Fitting a nanobody to a GNAT acetyltransferase

The target is a GNAT family acetyltransferase from Rhodocyclales: MSDLRLLLASTDAEHCFAQELTKQNMEQLSKRHWGEWRSDVLSAHYPAWINFLISEGSEPIGYVGVEQKGEALSLHNLQIQDKYRNHGIGEWALREIAHQFPSCKSIEGSVFKDNRAVSFFKRQGFDVIGEDEHCLTIQKRT

The binder is a nanobody that starts as: QVQLQESGGGLVQAGGSLRLSCAASGSPFSMYDRGWYRQAPGKQREFVAISSWSRTYYAGSVKGRFTISRDNAKNTVYLQMNSLEPEDTAVYYCNVPRGFLFYWGQGTQVTVSA

The site spans target helices carrying Met26, Trp34, Leu42 and His45, and strands carrying Glu67, Lys69, Ser110 and Phe112. The nanobody's CDR1 and CDR2 loops begin near target Glu67 and Lys69, while CDR3 meets a largely hydrophobic surface. Both chains are numbered sequentially, without an antibody scheme. All structures and binding changes here are computational predictions, not observations.

The first variant, Ile50Asn/Trp53Thr/Phe100Tyr/Phe102Leu, lowers computed binding relative to the start. The original CDR2 pair rests against target His45 and Lys69, and the CDR3 phenylalanines cover target residues including Met26 and Val41. The variant cannot be placed reliably, so lost hydrophobic packing is only a plausible cause.

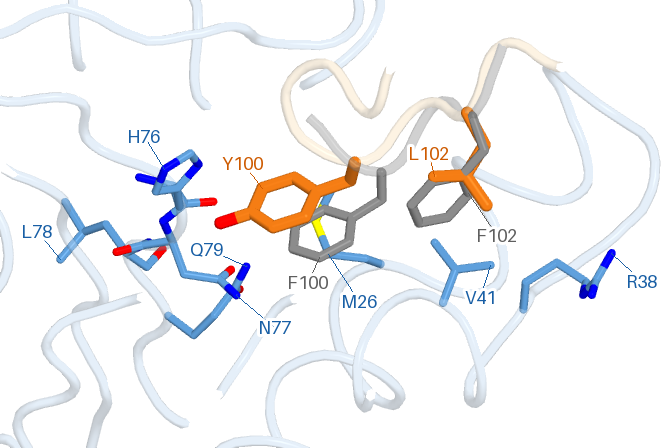
Phe100Tyr and Phe102Leu laid onto the earlier pose near target Met26, Val41 and Asn77, with old side chains gray, new ones orange and target residues blue. Dashes in these pictures mark polar contacts in a single prediction; the text follows the consensus of the predictions, so the two can differ.

Ser54Thr/Pro97Leu/Gly99Thr/Phe102His raises computed binding and becomes the best design so far. In CDR2, Thr54 gains hydrogen bonds to target Glu67. In CDR3, Leu97 reaches target Leu42 and Trp49 as well as His45, proline's only partner, and His102 hydrogen-bonds to target Trp34 and Glu36. Fuller packing and new polar links may both contribute.

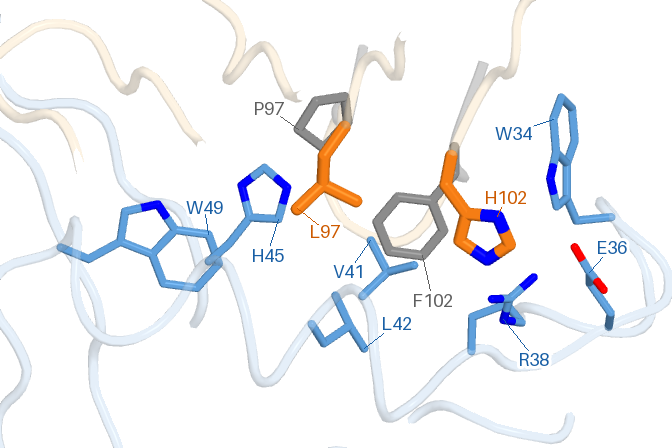
Phe102His and Pro97Leu with target Trp34, Glu36, Leu42, His45 and Trp49.

On that background, Thr99Trp is predicted to destabilize the complex. Threonine only grazes the target, whereas tryptophan presses against its residues 75 to 77, Ser110 and Val111. The indole may be too bulky here, despite the added contact.

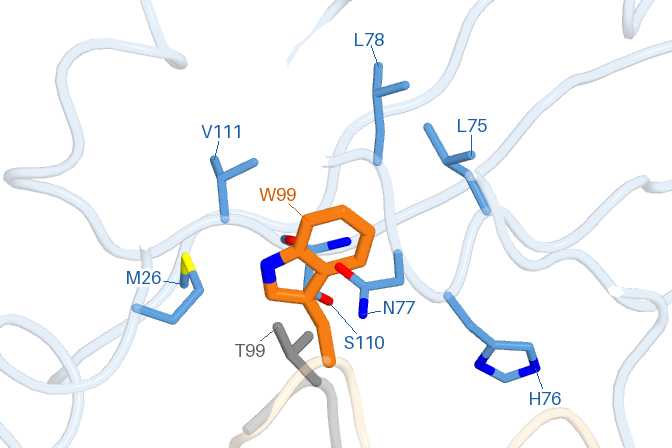
Thr99Trp beside target His76, Asn77, Ser110 and Val111.

With His102Arg, computed binding goes down. Arginine gives up histidine's hydrogen bonds to target Trp34 and Glu36, and binder Thr54 loses its hold on target Glu67. A compact ring seems to fit better than a long, charged chain.

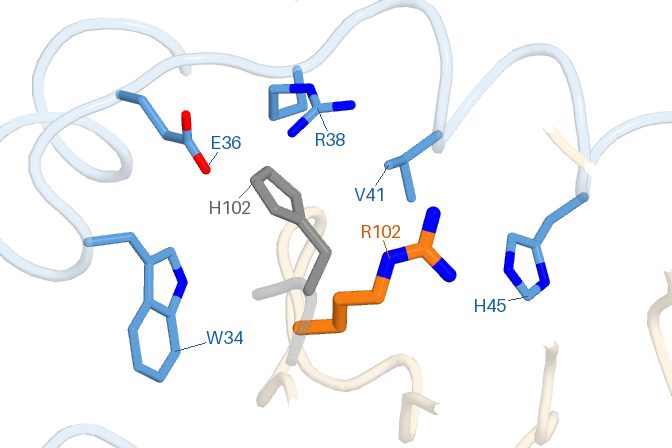
His102Arg near target Trp34, Glu36 and Val41.

Ile50Thr/Trp53Phe/Thr99Ser/Leu101Tyr sends computed binding sharply down. Beforehand, binder Ile50 lies against target Ala44 and His45, and binder Leu101 against target Trp34 and Phe112. Adding hydroxyls to these contacts may be costly, but no dependable structure emerges to show it.

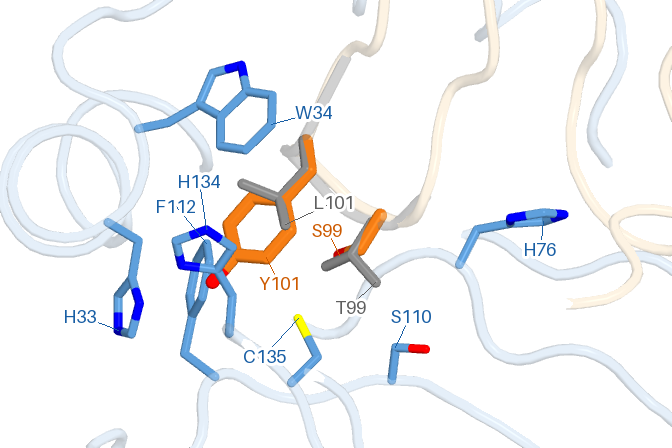
Leu101Tyr and Thr99Ser overlaid on the earlier pose, near target Trp34, Ser110 and Phe112.

Tyr32His/Asp33Leu/Ser52Tyr/Tyr57Met is predicted to destabilize the complex greatly. It removes the Asp33 side chain, which hydrogen-bonds from CDR1 to target His45 and Trp49, and enlarges binder Ser52, a partner of target Glu67. Lost bonds and crowding are possible causes, though the new arrangement is uncertain.

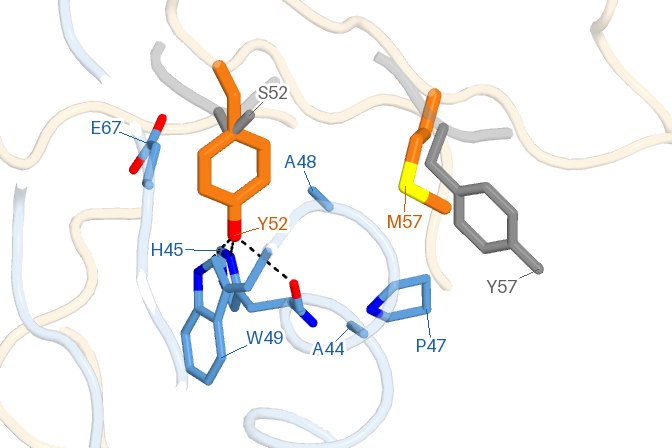
Ser52Tyr and Tyr57Met with target Pro47, Ala48 and Glu67.

Tyr57Asn/Leu97Phe leaves computed binding about the same and is not kept. Binder position 57 loses its packing against target Pro47, while Phe97 keeps target His45 and Trp49 and trades Leu42 for Val41. The replacements could each be neutral or could cancel out.

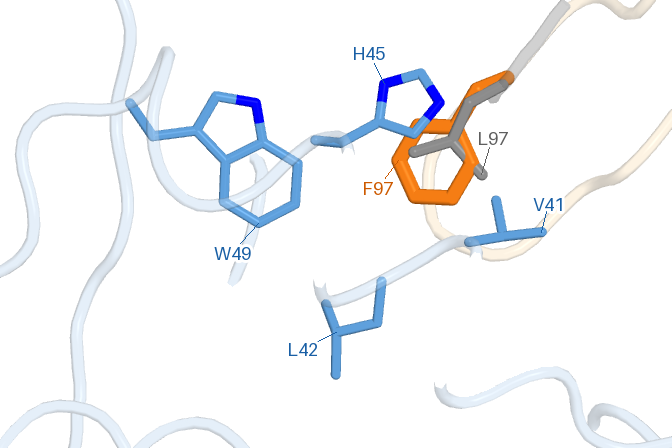
Leu97Phe among target Val41, Leu42, His45 and Trp49.

With Asp33Ser/Leu101Arg, computed binding rises sharply, and both replacements carry forward. Binder Asp33 holds a negative charge near target Glu67; serine removes that charge and hydrogen-bonds to the glutamate instead. Binder Arg101 keeps only target Trp34 among leucine's partners. Relief of repulsion is an appealing explanation, although neither replacement is tested alone.

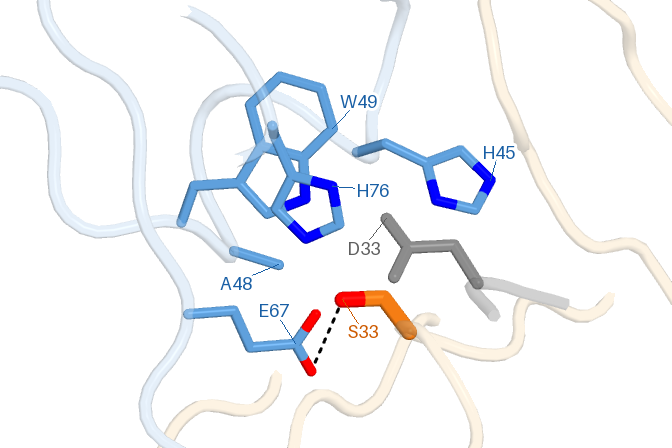
Asp33Ser beside target His45, Trp49 and Glu67.

Ser30Val/Ser33Asn/Ser52Lys/Asn95Leu brings a large fall in computed binding. The outgoing residues hydrogen-bond to target Lys69, Glu67, Ala48 and His45, respectively. Larger or nonpolar substitutes probably disturb this network, but the model cannot settle where the variant sits.

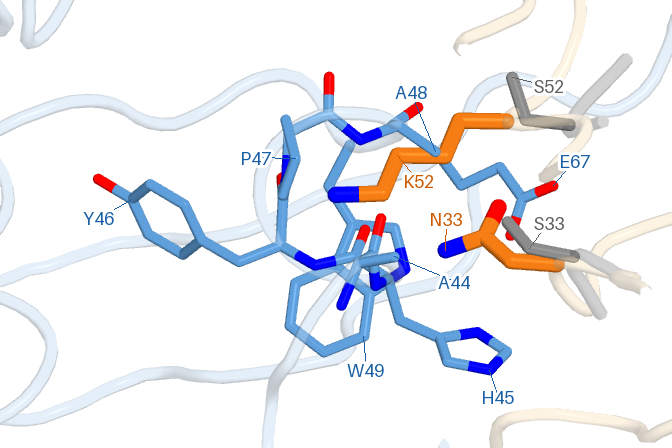
Ser33Asn and Ser52Lys superimposed on the earlier pose, near target His45, Ala48 and Glu67.

For Phe29Arg/Ile50Phe/Val96Met/Tyr103Arg, the prediction is strong destabilization. Binder Phe29 had covered target Ile129 and Thr137, and binder Ile50 had fitted against target Ala44, His45 and Ala48. Charge at the first spot or bulk at the second might be responsible; no trustworthy complex is available to check.

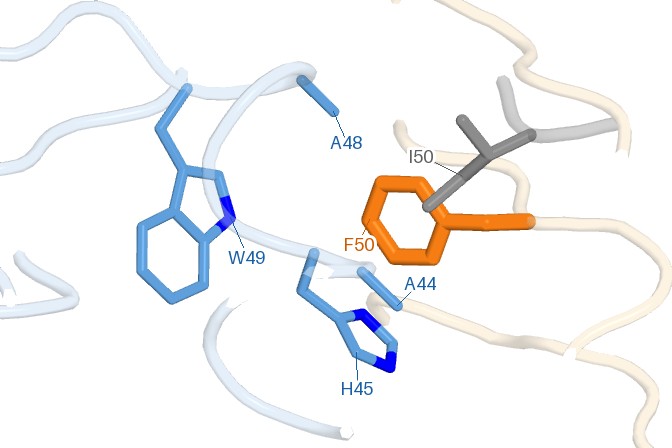
Ile50Phe with target Ala44, His45, Ala48 and Trp49.

Asn95Ser drives computed binding far down. This CDR3 asparagine hydrogen-bonds to target His45, which serine appears too short to reach. The nanobody shifts, and its Ser33 loses a backbone hydrogen bond to target Glu67, suggesting that Asn95 helps position the wider interface.

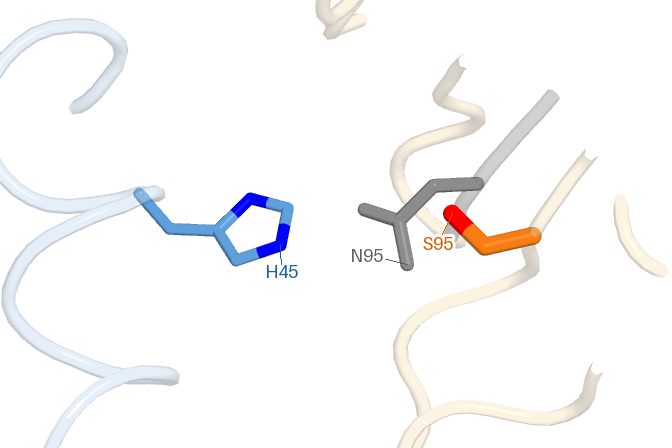
Asn95Ser next to target His45.

Phe100Tyr makes little difference to computed binding, so phenylalanine stays. Both rings occupy a target pocket that includes Thr22, Met26, Trp37, Leu42 and Phe112. Tyrosine adds hydrogen bonds to target Asn77 and Gln79, which may merely repay the cost of taking its hydroxyl out of water.

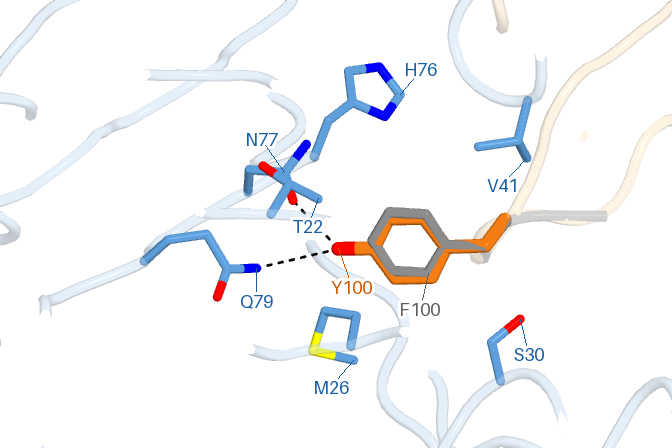
Phe100Tyr among target Thr22, Met26, Asn77 and Gln79.

Ile50Leu/Arg55Leu/Leu97Arg/Phe100Ile is predicted to destabilize the complex severely. It puts a charge where binder Leu97 meets target Val41, Leu42 and Trp49, and removes the pocket-filling ring at binder position 100. Either could hurt, though the bound geometry is unresolved.

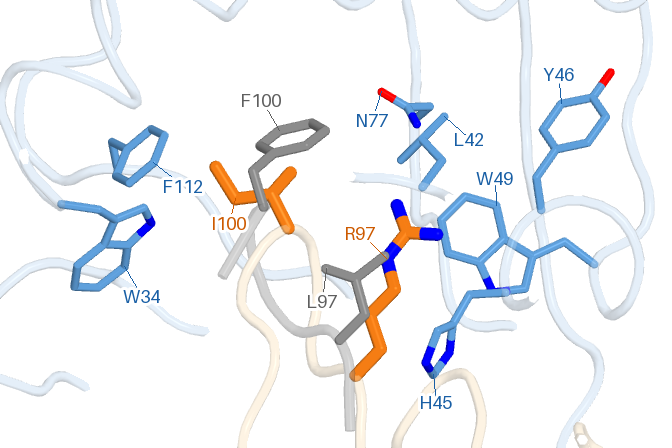
Phe100Ile and Leu97Arg laid onto the earlier pose, near target Leu42, Trp49 and Phe112.

Under Trp53Phe/His102Gly, computed binding drops. Binder Phe53 still touches target Lys69 but loses Gln68 and Gly70, while glycine forfeits histidine's hydrogen bond to the backbone of target Val41. Glycine may also loosen CDR3, but this pair cannot separate the effects.

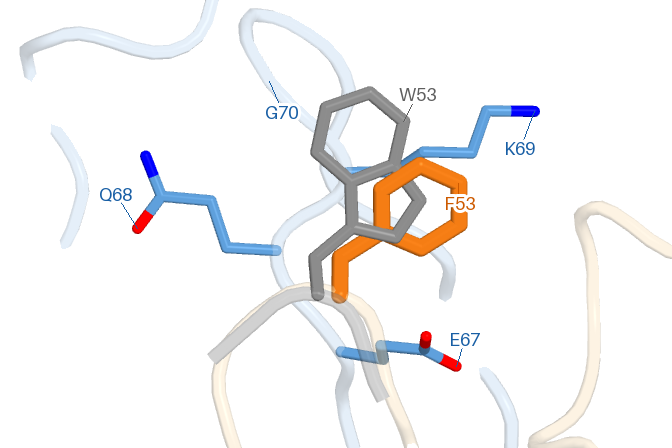
Trp53Phe along target Glu67, Gln68, Lys69 and Gly70.

Tyr32Ala/Ser52Lys/Arg55Tyr/Leu97Thr cuts computed binding steeply. Binder Ser52 and Arg55 had hydrogen-bonded to the target backbone across residues 47 to 49, and threonine offers less hydrophobic surface than binder Leu97. With no reliable placement of the variant, these remain candidate causes.

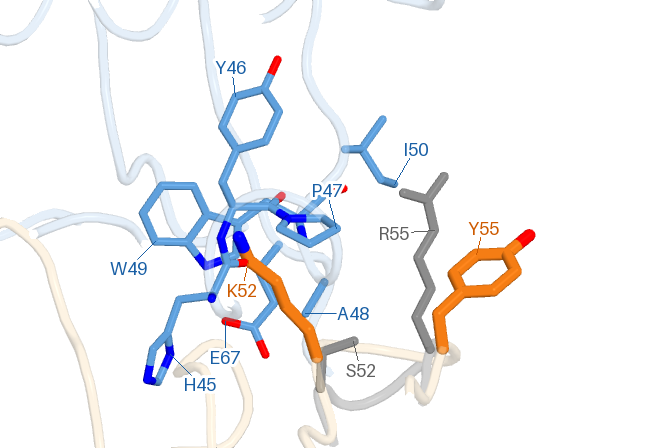
Ser52Lys and Arg55Tyr overlaid on the earlier pose, by target Pro47, Ala48 and Trp49.

Tyr32Ser/Trp53Phe/Thr99His is predicted to stabilize the complex and becomes the best design so far. Binder His99 keeps threonine's packing against target Phe112 and Cys135, adds Ser110 and Val111, and hydrogen-bonds to the Ser110 backbone. Here binder Phe53 preserves tryptophan's contacts, while Ser32 gives up target Ser74 and His76. A modest polar ring may suit position 99 better than tryptophan does, though its contribution is not isolated.

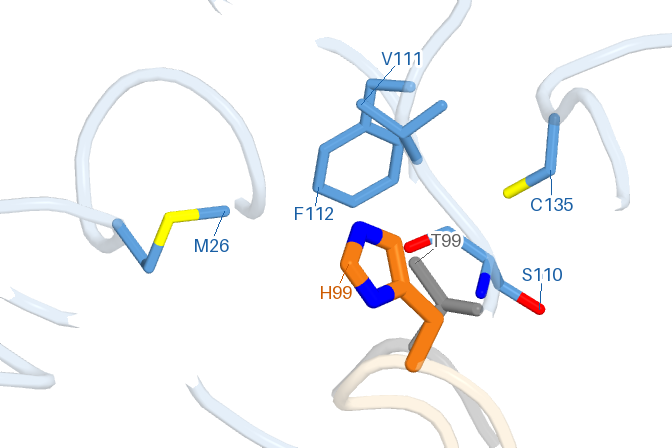
Thr99His with target Ser110, Val111, Phe112 and Cys135.

Tyr57Asn, now alone, moves computed binding up and is kept. Asparagine retains contact with target Pro47 and adds a hydrogen bond to the backbone of target Ala44, a likely source of the gain. Its earlier pairing with Leu97Phe showed no such bond, so context appears to matter.

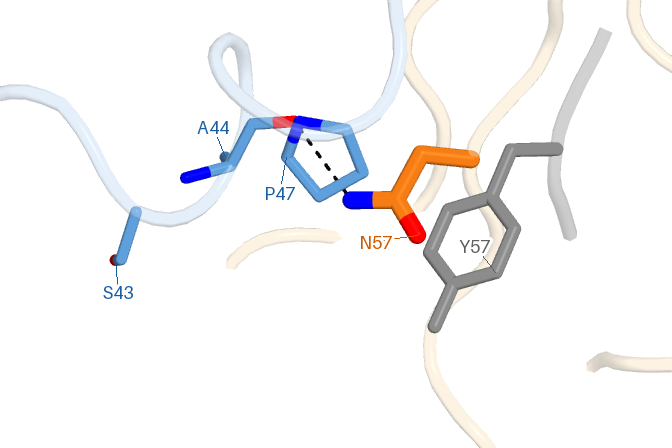
Tyr57Asn beside target Ser43, Ala44 and Pro47.

With Pro28Gly/Met31Ser, computed binding falls a long way. Both CDR1 positions only brush the target before and after, so their own contacts do not explain it. Elsewhere, binder Asn57 loses its bond to target Ala44 and binder Arg55 loses packing, perhaps through a change in loop shape.

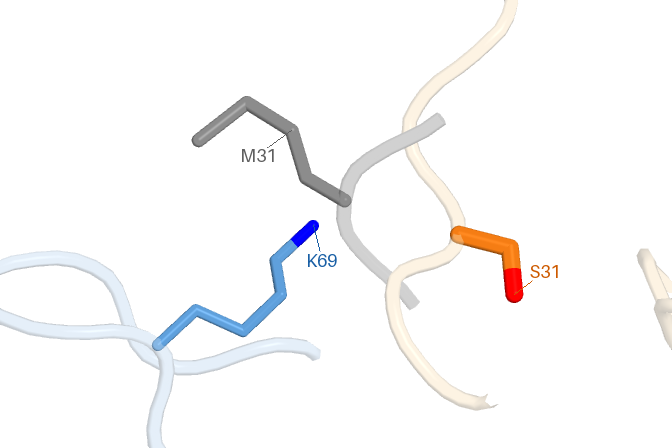
Met31Ser near target Lys69, with the old binder laid onto the new pose.

The best design overall carries Tyr32Ser/Asp33Ser/Trp53Phe/Ser54Thr/Tyr57Asn/Pro97Leu/Gly99His/Leu101Arg/Phe102His. Its computed binding is far above that of the start, and its interface is modelled with confidence.

Its sequence is: QVQLQESGGGLVQAGGSLRLSCAASGSPFSMSSRGWYRQAPGKQREFVAISSFTRTNYAGSVKGRFTISRDNAKNTVYLQMNSLEPEDTAVYYCNVLRHFRHYWGQGTQVTVSA

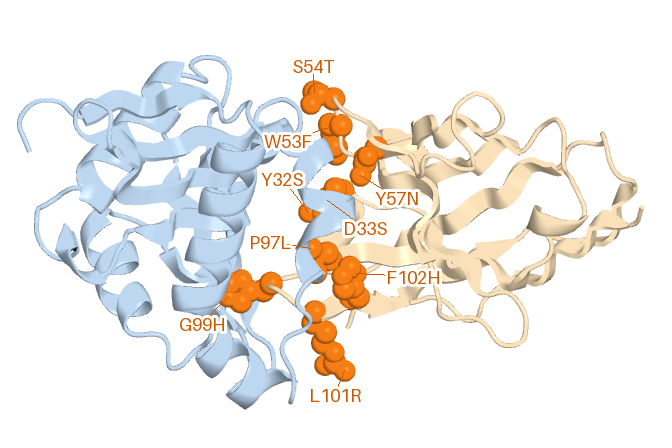
The final complex, with the target pale blue, the binder pale orange and side chains that differ from the start as orange spheres.

For this target, the predictions favor a hydrophobic CDR3 center surrounded by hydrogen bonds. Binder position 100 suits phenylalanine or tyrosine in the target's Met26 pocket, and position 97 suits leucine against target Leu42, His45 and Trp49. Around them, binder Asn95 bonds to target His45, binder Arg98 forms a salt bridge with target Asp132, and histidines at 99 and 102 bond to the target backbone.

In the other loops, the predictions favor small, neutral polar residues: serine at 33 and 52 near target Glu67, and asparagine at 57 near target Ala44. Binder Ile50, an aromatic ring at 53 and Arg55 supply packing. The predictions argue against shortening Asn95, placing tryptophan at 99 or arginine at 102, and making Pro28Gly/Met31Ser together. Less certainly, since the evidence comes from combined replacements, they also disfavor a negative charge at 33, bulk at 52 and polar or charged side chains at 97.